# Nanobody substitutions against a winged helix-turn-helix protein

The target is an ArnR1-like winged helix-turn-helix domain-containing protein from Parachlamydia.

Target sequence: MSRAKTKDERFMIAVYEEVQDDFDREVDRYEMGNRIGLQSRGVDAICNMLIQANFLKKRSPLTVSLTENGKNLVLRVLQE

Starting nanobody, numbered sequentially rather than by an antibody scheme: EVQLVESGGGLVQAGGSLRLSCVASGIIIENNPLAWYRQPPGNERDWVATINGDSTVYADSVKGRFTVSRDNAKNTLYLQMNSLEPEDTATYYCWDFVNFIWGQGTLVTVSS

Computed backbone of the complex, before any changes:
């Protein structure tokens, strides 16, 4: 039985679902946060952490994209 | 064989300090992104702090009060918690982003 997902895991899943098969696509971080009910300060903290851990790449002040590590993280999370 | 074991939790009064430890065995954590999460009673598990190499990042609610660090010789992750508040009450878990493994958790209770 899978465990409840953390906010950062849910954020990553939202990004993964938005980009579909276009993994180089930029997405608006606050749009992704809104989908999972995160406030802007929560989005900033989570994105900063995910970028520092190399799961997301900062593309602009408002946008991020997946890294290969980020894609692999989501795939592992979804299998749990 | 592979495990993370948290310790150092307990009951502390508001304003107090605790240091949590997470000892890894069966894996080497030196170059892995590692994190602390916490799960308050009846709530979801929330991110607290991450360390990756020399980079650290903190949730806003703990910034300035908590410090994450690592002792590679002891294969151990630490969380120094100062100026504790009742809302810090939670079970604290360490997490290894490379090996996808949680520890068992250590309970921190902060009374006012």
């Amino acid at each position: 039985m899978s465990r409840a997902k953390t906010k950062d895991e849910r954020f990553m899943i939202a990004v993964y679902e938005e980009v579909q098969d276009d993994f180089d696509r930029e997405v608006d971080r606050y749009e992704m946060g809104n989908r999972i009910g995160l406030q802007s300060r929560g989005v900033d903290a989570i994105c900063n952490m995910l970028i520092q851990a190399n799961f997301l790449k900062k593309r602009s002040p408002l946008t991020v994209s997946l890294t290969e590590n980020g894609k692999n993280l989501v795939l592992r999370v979804l299998q749990e | 064989e592979v495990q993370l074991v948290e310790s150092g939790g307990g009951l502390v009064q508001a304003g107090g300090s605790l240091r949590l430890s997470c000892v890894a065995s069966g894996i080497i954590i030196e170059n892995n992104p590692l994190a602390w999460y916490r799960q308050p009673p009846g709530n979801e598990r929330d991110w607290v702090a991450t360390i990756n190499g020399d980079s650290t990042v903190y949730a806003d609610s703990v910034k300035g009060r908590f410090t994450v660090s690592r002792d590679n010789a002891k294969n151990t992750l630490y969380l120094q918690m100062n100026s504790l508040e009742p809302e810090d009450t939670a079970t604290y878990y360490c997490w290894d982003f490379v090996n996808f493994i949680w520890g068992q958790g250590t309970l921190v209770t902060v009374s006012s």

All structures and effects on binding described here are computed, not measured.

## Round 1

The binder's Val98, in CDR3, makes a backbone hydrogen bond to the target's Arg76. How would you characterise the impact of V98G on the bound state?

Result: The predicted bound state is about as stable as before, and the starting design remains the baseline. Gly98 has no lasting contact with the target, which suggests that neither the valine side chain nor that hydrogen bond is essential.

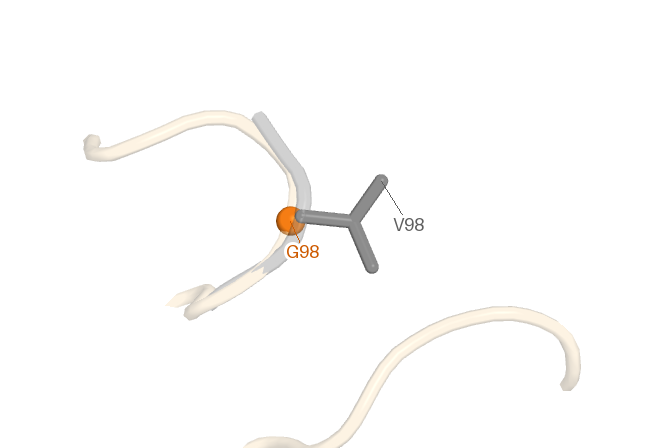
V98G, with no target residue near enough to draw; close-ups show the old side chain in gray, the new one in orange and target residues in blue. Dashes in these pictures mark polar contacts in a single prediction; some don't hold up in repeat predictions, and the text doesn't count them.

## Round 2

The binder's Asn52, in CDR2, hydrogen-bonds to the backbone of target Gln52, while Phe97, in CDR3, rests against target Phe55. What do N52L and F97L together do to recognition of the target?

Result: Predicted recognition suffers, and both substitutions are dropped. The variant cannot be placed reliably on the target. Leucine offers neither asparagine's hydrogen-bonding amide nor phenylalanine's ring, and either loss could be responsible.

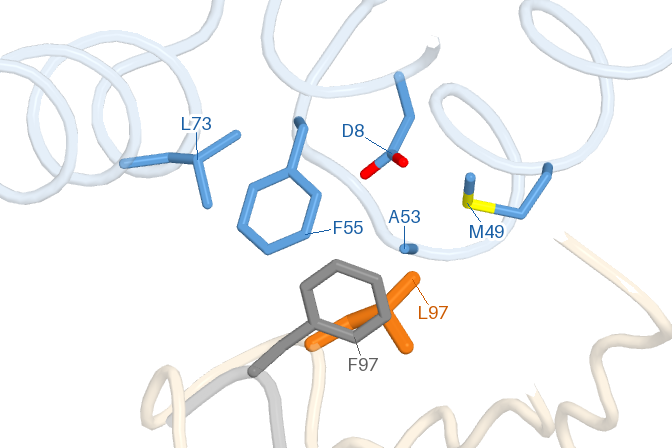
F97L, with target residues Asp8, Met49, Ala53, Phe55 and Leu73.

## Round 3

The binder's Glu30, in CDR1, makes no consistent contact with the target. How does E30R look for binding?

Result: Promising: predicted binding improves, and E30R joins the baseline. Arg30 has no consistent partner either, so contacts do not explain the gain. Reversing the charge may alter longer-range electrostatics or the behaviour of the loop.

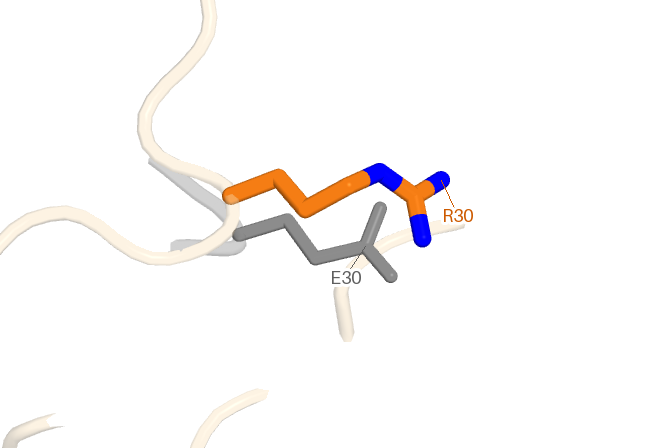
E30R, with no target residue close enough to be drawn.

## Round 4

In CDR2, the binder's Val57 lies against the target's Asn48, Met49 and Gln52. How would you describe the impact of V57I on the bound state?

Result: Its computed stability is essentially unaltered, so Val57 stays. Ile57 touches the same residues, and its extra carbon seems tolerated without benefit. Elsewhere, binder Trp47 loses contact with target Ala45, and binder Asp60 loses its salt bridge to target Arg41.

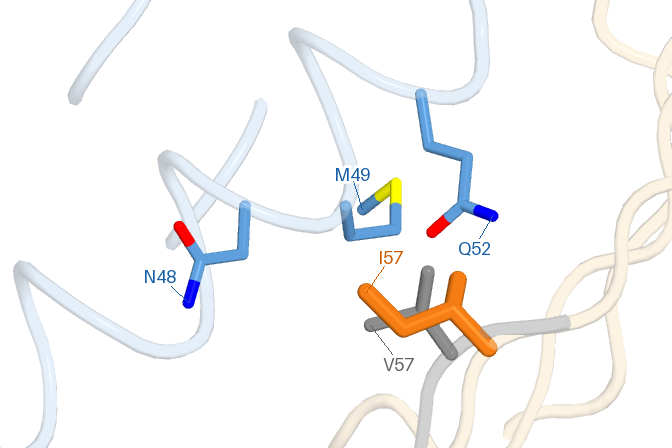
V57I beside the target's Asn48, Met49 and Gln52.

## Round 5

The binder's Pro33, in CDR1, sits against Ala53 on a target helix. Can you work out the effect of P33L on how well the binder recognises the target?

Result: Modelled recognition looks essentially the same, and the baseline is kept. Leu33 reaches target Phe55 as well as Ala53. However, binder Asn52 loses its packing against Ala53, and the salt bridge from binder Asp60 to target Arg41 disappears, so gains and losses may cancel.

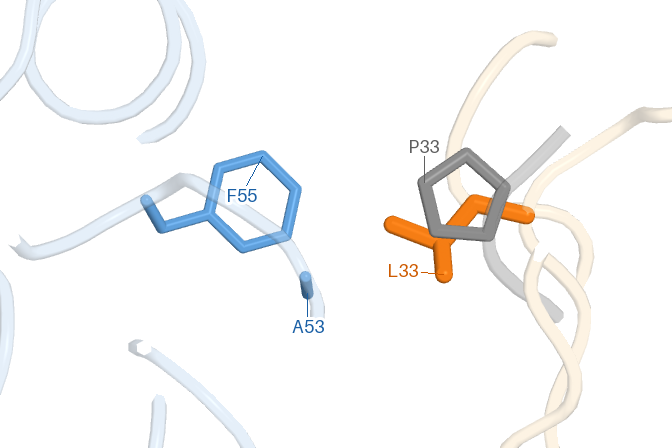
P33L beside the target's Ala53 and Phe55.

## Round 6

In the binder's CDR3, Phe97 touches target Phe55, and Phe100 nestles among target Leu73, Arg76, Val77 and Glu80. How does F97Y combined with F100L look for binding?

Result: Very poor; predicted binding deteriorates sharply, and neither substitution is kept. No dependable bound arrangement emerges. An added hydroxyl at position 97 could be costly to bury, and leucine at 100 could cover too little surface, but this pair cannot separate the effects.

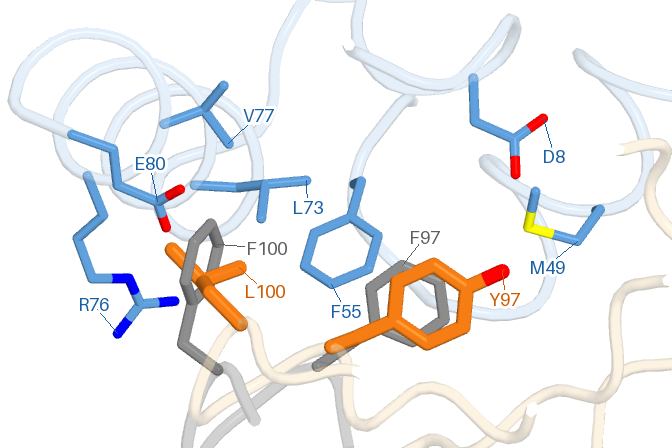
F97Y and F100L, with target residues including Phe55, Leu73, Arg76, Val77 and Glu80.

## Round 7

The binder's Pro33 and Phe97 meet the target's Ala53 and Phe55, respectively. How would you characterise the joint impact of P33D and F97S on the bound state?

Result: The bound state is predicted to be strongly destabilised, and the baseline stands. The binder's position becomes uncertain. Both substitutions bring polar groups to a nonpolar patch, where shedding water is probably expensive, though the blame cannot be divided between them.

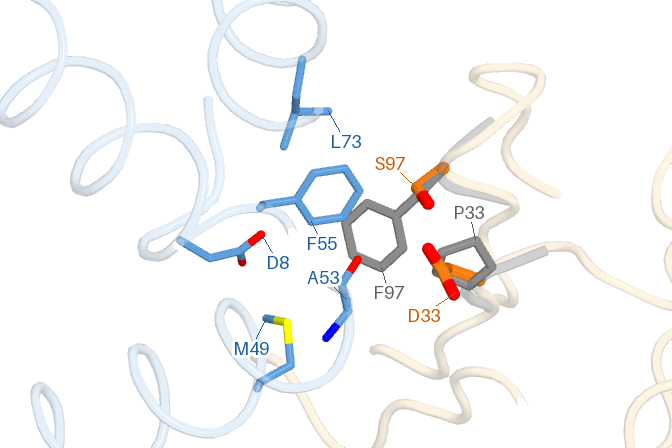
P33D and F97S, laid onto the earlier design's pose, with target residues including Met49, Ala53, Phe55 and Leu73.

## Round 8

The binder's Asp54, in CDR2, has no regular target partner, and Val98 now only grazes target Arg76. What is the effect of D54G together with V98G on recognition?

Result: Predicted recognition improves, and both substitutions enter the baseline. Gly54 still has no partner and Gly98 still grazes Arg76, so contacts offer no explanation. V98G alone is neutral in round 1, which hints that D54G helps, perhaps by removing a charge or easing a turn. That comparison precedes E30R, however, and the glycines may act together.

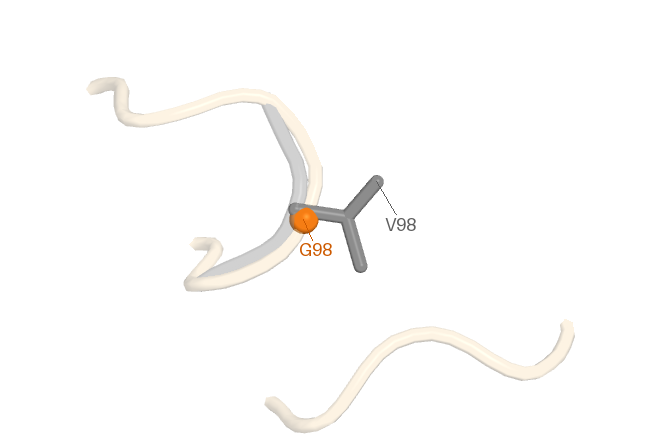
V98G, with no target residue within drawing distance.

## Round 9

The binder's Asn99, in CDR3, makes only glancing contact with target Arg76. How does N99A look for binding?

Result: Unremarkable, with predicted binding about the same, so Asn99 is retained. Ala99 brushes Arg76 just as lightly, while the backbone of binder Gly98 gains a hydrogen bond to that arginine. The asparagine side chain appears to contribute little.

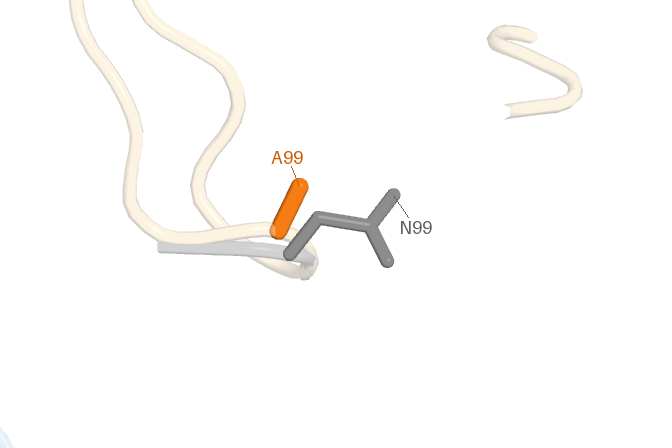
N99A, with no target residue near enough to appear.

## Round 10

The ring of binder Phe100 lies against the target's helical Leu73, Arg76 and Val77, and against Glu80 just beyond them. How would you describe the impact of F100L alone on the bound state?

Result: The modelled bound state is severely destabilised, and Phe100 stays. The variant has no trustworthy placement from which to read contacts. Leucine is hydrophobic too, so the site probably needs the breadth and flat shape of a ring. This substitution could by itself account for round 6, leaving the effect of F97Y unknown.

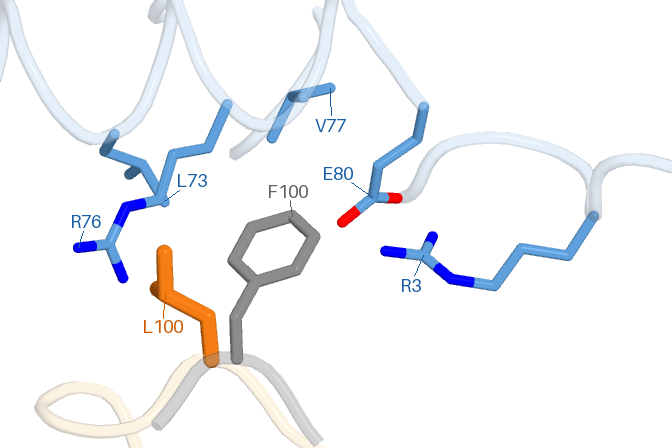
F100L, with the target's Arg3, Leu73, Arg76, Val77 and Glu80.

## Round 11

The binder's Asn52 hydrogen-bonds to the backbone of target Gln52 and touches target Ala53, while binder Val57 leans on target Met49. How do N52R and V57A together affect recognition of the target?

Result: Predicted recognition suffers badly, and both are discarded. The complex can no longer be modelled with confidence. Arginine may be too long to reproduce the close backbone contact, and alanine too short to cover Met49; either or both could matter.

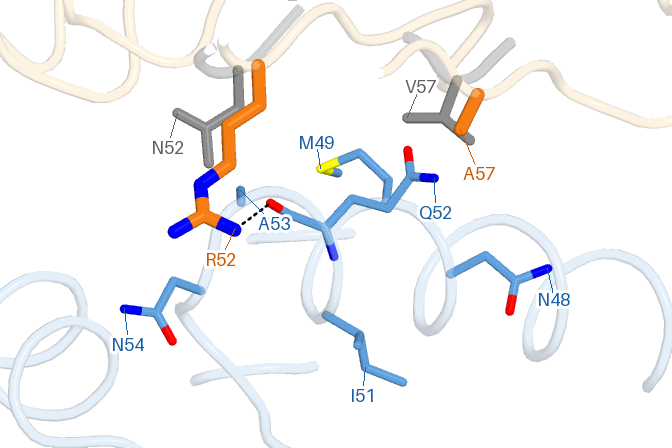
N52R and V57A, with target residues including Asn48, Met49, Gln52 and Ala53.

## Round 12

The binder's Phe100 contacts the target's Leu73, Arg76, Val77 and Glu80. How does F100Y, which adds a hydroxyl to the ring, look for binding?

Result: Poor; computed binding deteriorates, though less than with leucine, and the baseline is unchanged. Tyr100 holds on to Leu73, Arg76 and Val77 but loses Glu80. The ring probably preserves much of the fit, while the hydroxyl may crowd the site or lack a good partner.

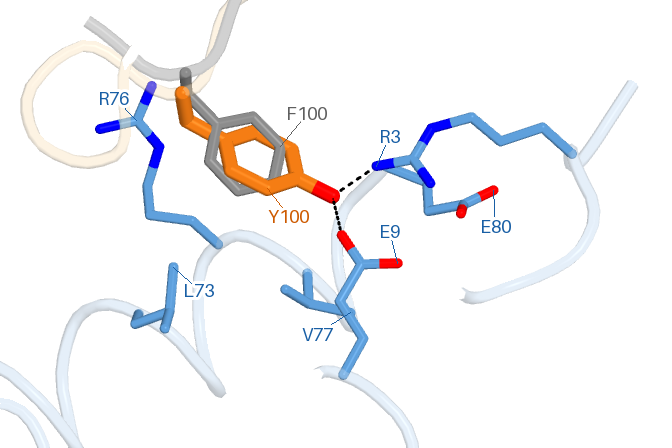
F100Y, with the target's Arg3, Glu9, Leu73, Arg76, Val77 and Glu80.

## Round 13

The binder's Thr50, in CDR2, rests on target Met49, and Gly98 skims target Arg76. How would you characterise the combined impact of T50S and G98R on the bound state?

Result: The predicted bound state is greatly destabilised, so neither is carried forward. The new contacts are too uncertain to describe. Serine lacks a methyl group that may help cover Met49, and arginine could be repelled by Arg76, but neither explanation is tested separately.

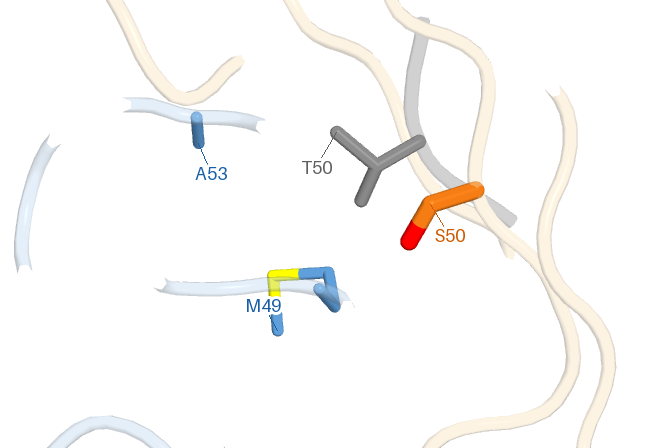
T50S beside the target's Met49 and Ala53.

## Round 14

In the current baseline, binder Phe97 sits among the target's Met49, Phe55 and Leu73. Can you work out the effect of F97L alone on recognition?

Result: Recognition is predicted to suffer greatly, and Phe97 is kept. No reliable binding position is found. The ring seems to bridge hydrophobic residues from separate parts of the target chain in a way that leucine cannot. The loss in round 2 therefore need not come from N52L.

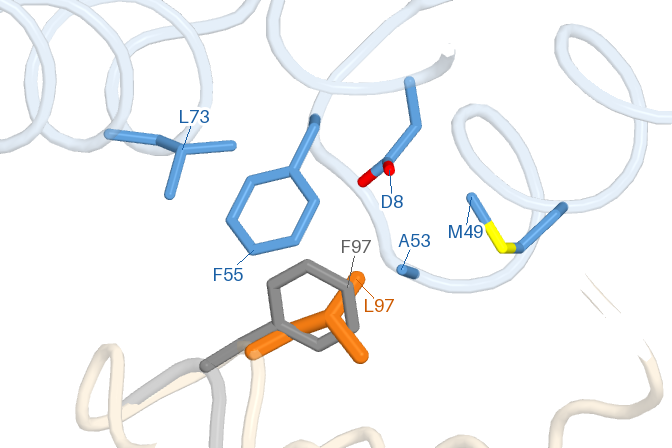
F97L among the target's Asp8, Met49, Ala53, Phe55 and Leu73.

## Round 15

The binder's Asn52 lies against target Ala53 and hydrogen-bonds to the backbone of target Gln52, while binder Gly98 lightly touches target Arg76. How does N52K with G98Q look for binding?

Result: Very poor; predicted binding falls steeply, and the baseline holds. The binder again lacks a convincing placement. As in round 11, a long, positively charged residue replaces Asn52, which suggests that a short amide suits this site better. Both rounds include another substitution, so the inference is tentative.

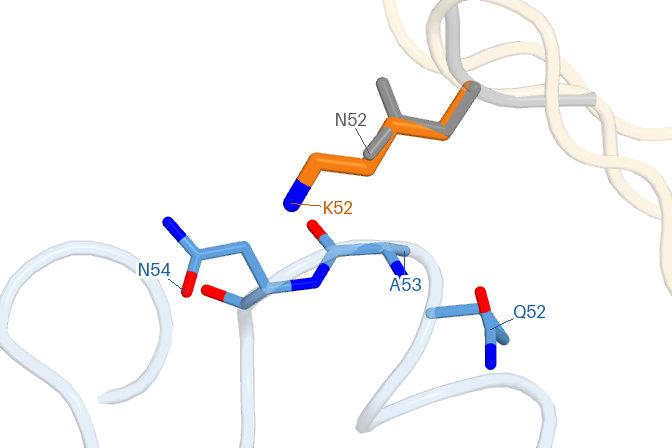
N52K, laid onto the earlier design's pose, with the target's Gln52, Ala53 and Asn54.

## Round 16

The binder's Pro33 now touches both Ala53 and Phe55 of the target. How would you describe the impact of P33V on the bound state?

Result: The computed bound state is stabilised, and P33V joins the baseline. Val33 keeps the same partners, while binder Phe97 loses contact with target Met49, so contacts alone do not explain the gain. Compact, branched valine may fit this nonpolar patch better than rigid proline or the longer leucine of round 5.

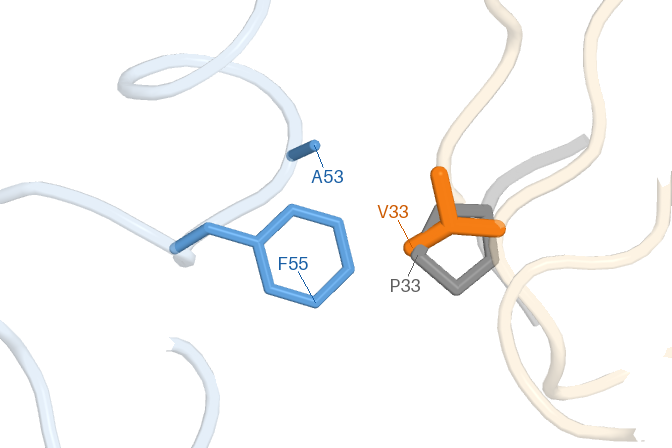
P33V beside the target's Ala53 and Phe55.

## Round 17

In this baseline, the backbone of binder Gly98 hydrogen-bonds to target Arg76. What does G98M do to how well the binder recognises the target?

Result: Predicted recognition looks essentially the same, so Gly98 remains. Met98 only brushes Arg76 and the hydrogen bond is gone, while binder Phe97 regains contact with target Met49. These changes may offset each other, or both may be minor.

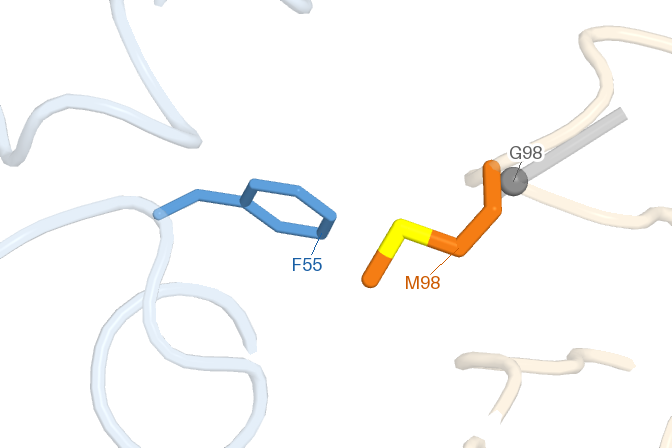
G98M, with the target's Phe55.

## The final design and what the target wants

The best design is the baseline from round 16. It carries E30R, P33V, D54G and V98G, has a confidently modelled interface, and is predicted to bind far better than the starting nanobody.

Final sequence: EVQLVESGGGLVQAGGSLRLSCVASGIIIRNNVLAWYRQPPGNERDWVATINGGSTVYADSVKGRFTVSRDNAKNTLYLQMNSLEPEDTATYYCWDFGNFIWGQGTLVTVSS

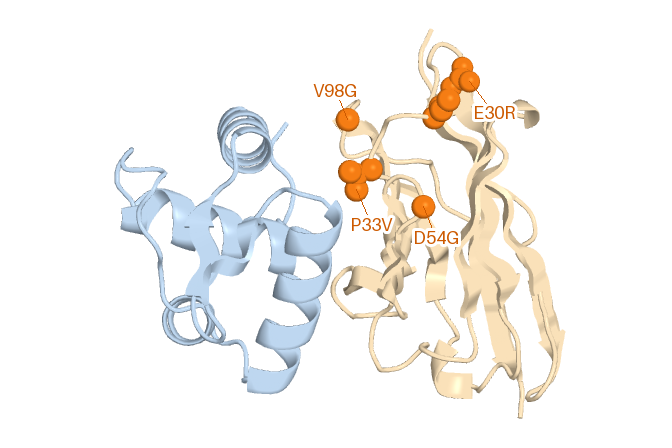
The whole final complex, with the target in pale blue, the binder in pale orange and the side chains that differ from the start as orange spheres.

Above all, the predictions favor phenylalanine at binder positions 97 and 100. Phe97 meets target Phe55 and Leu73, while Phe100 covers target Leu73, Arg76, Val77 and Glu80. At binder position 33, they favor a compact hydrophobic residue against target Ala53 and Phe55, with valine the best of those tried.

The binder's Trp47, Thr50 and Val57 surround target Met49, and Asn52 hydrogen-bonds to the backbone of target Gln52. Nonpolar bulk at 50 and 57 and a short amide at 52 seem worth keeping, though the evidence of harm comes only from paired substitutions.

The binder's framework holds the target's N-terminal region. Tyr37 touches target Thr6 and hydrogen-bonds to target Asp8, and Trp102 lies against target Arg3 and Thr6. Binder Glu44 forms salt bridges with target Lys7 and Arg10, and binder Asp46 also pairs with Lys7. These aromatic and acidic residues look well matched, but no round tests them.

Away from the main contacts, the predictions favor arginine at binder position 30 and the glycine pair at 54 and 98, although 98 also tolerates valine and methionine. They advise against leucine at 97 or 100 and tyrosine at 100. Less certainly, they also discourage polar residues at 33 and 97 and long, positively charged side chains at 52.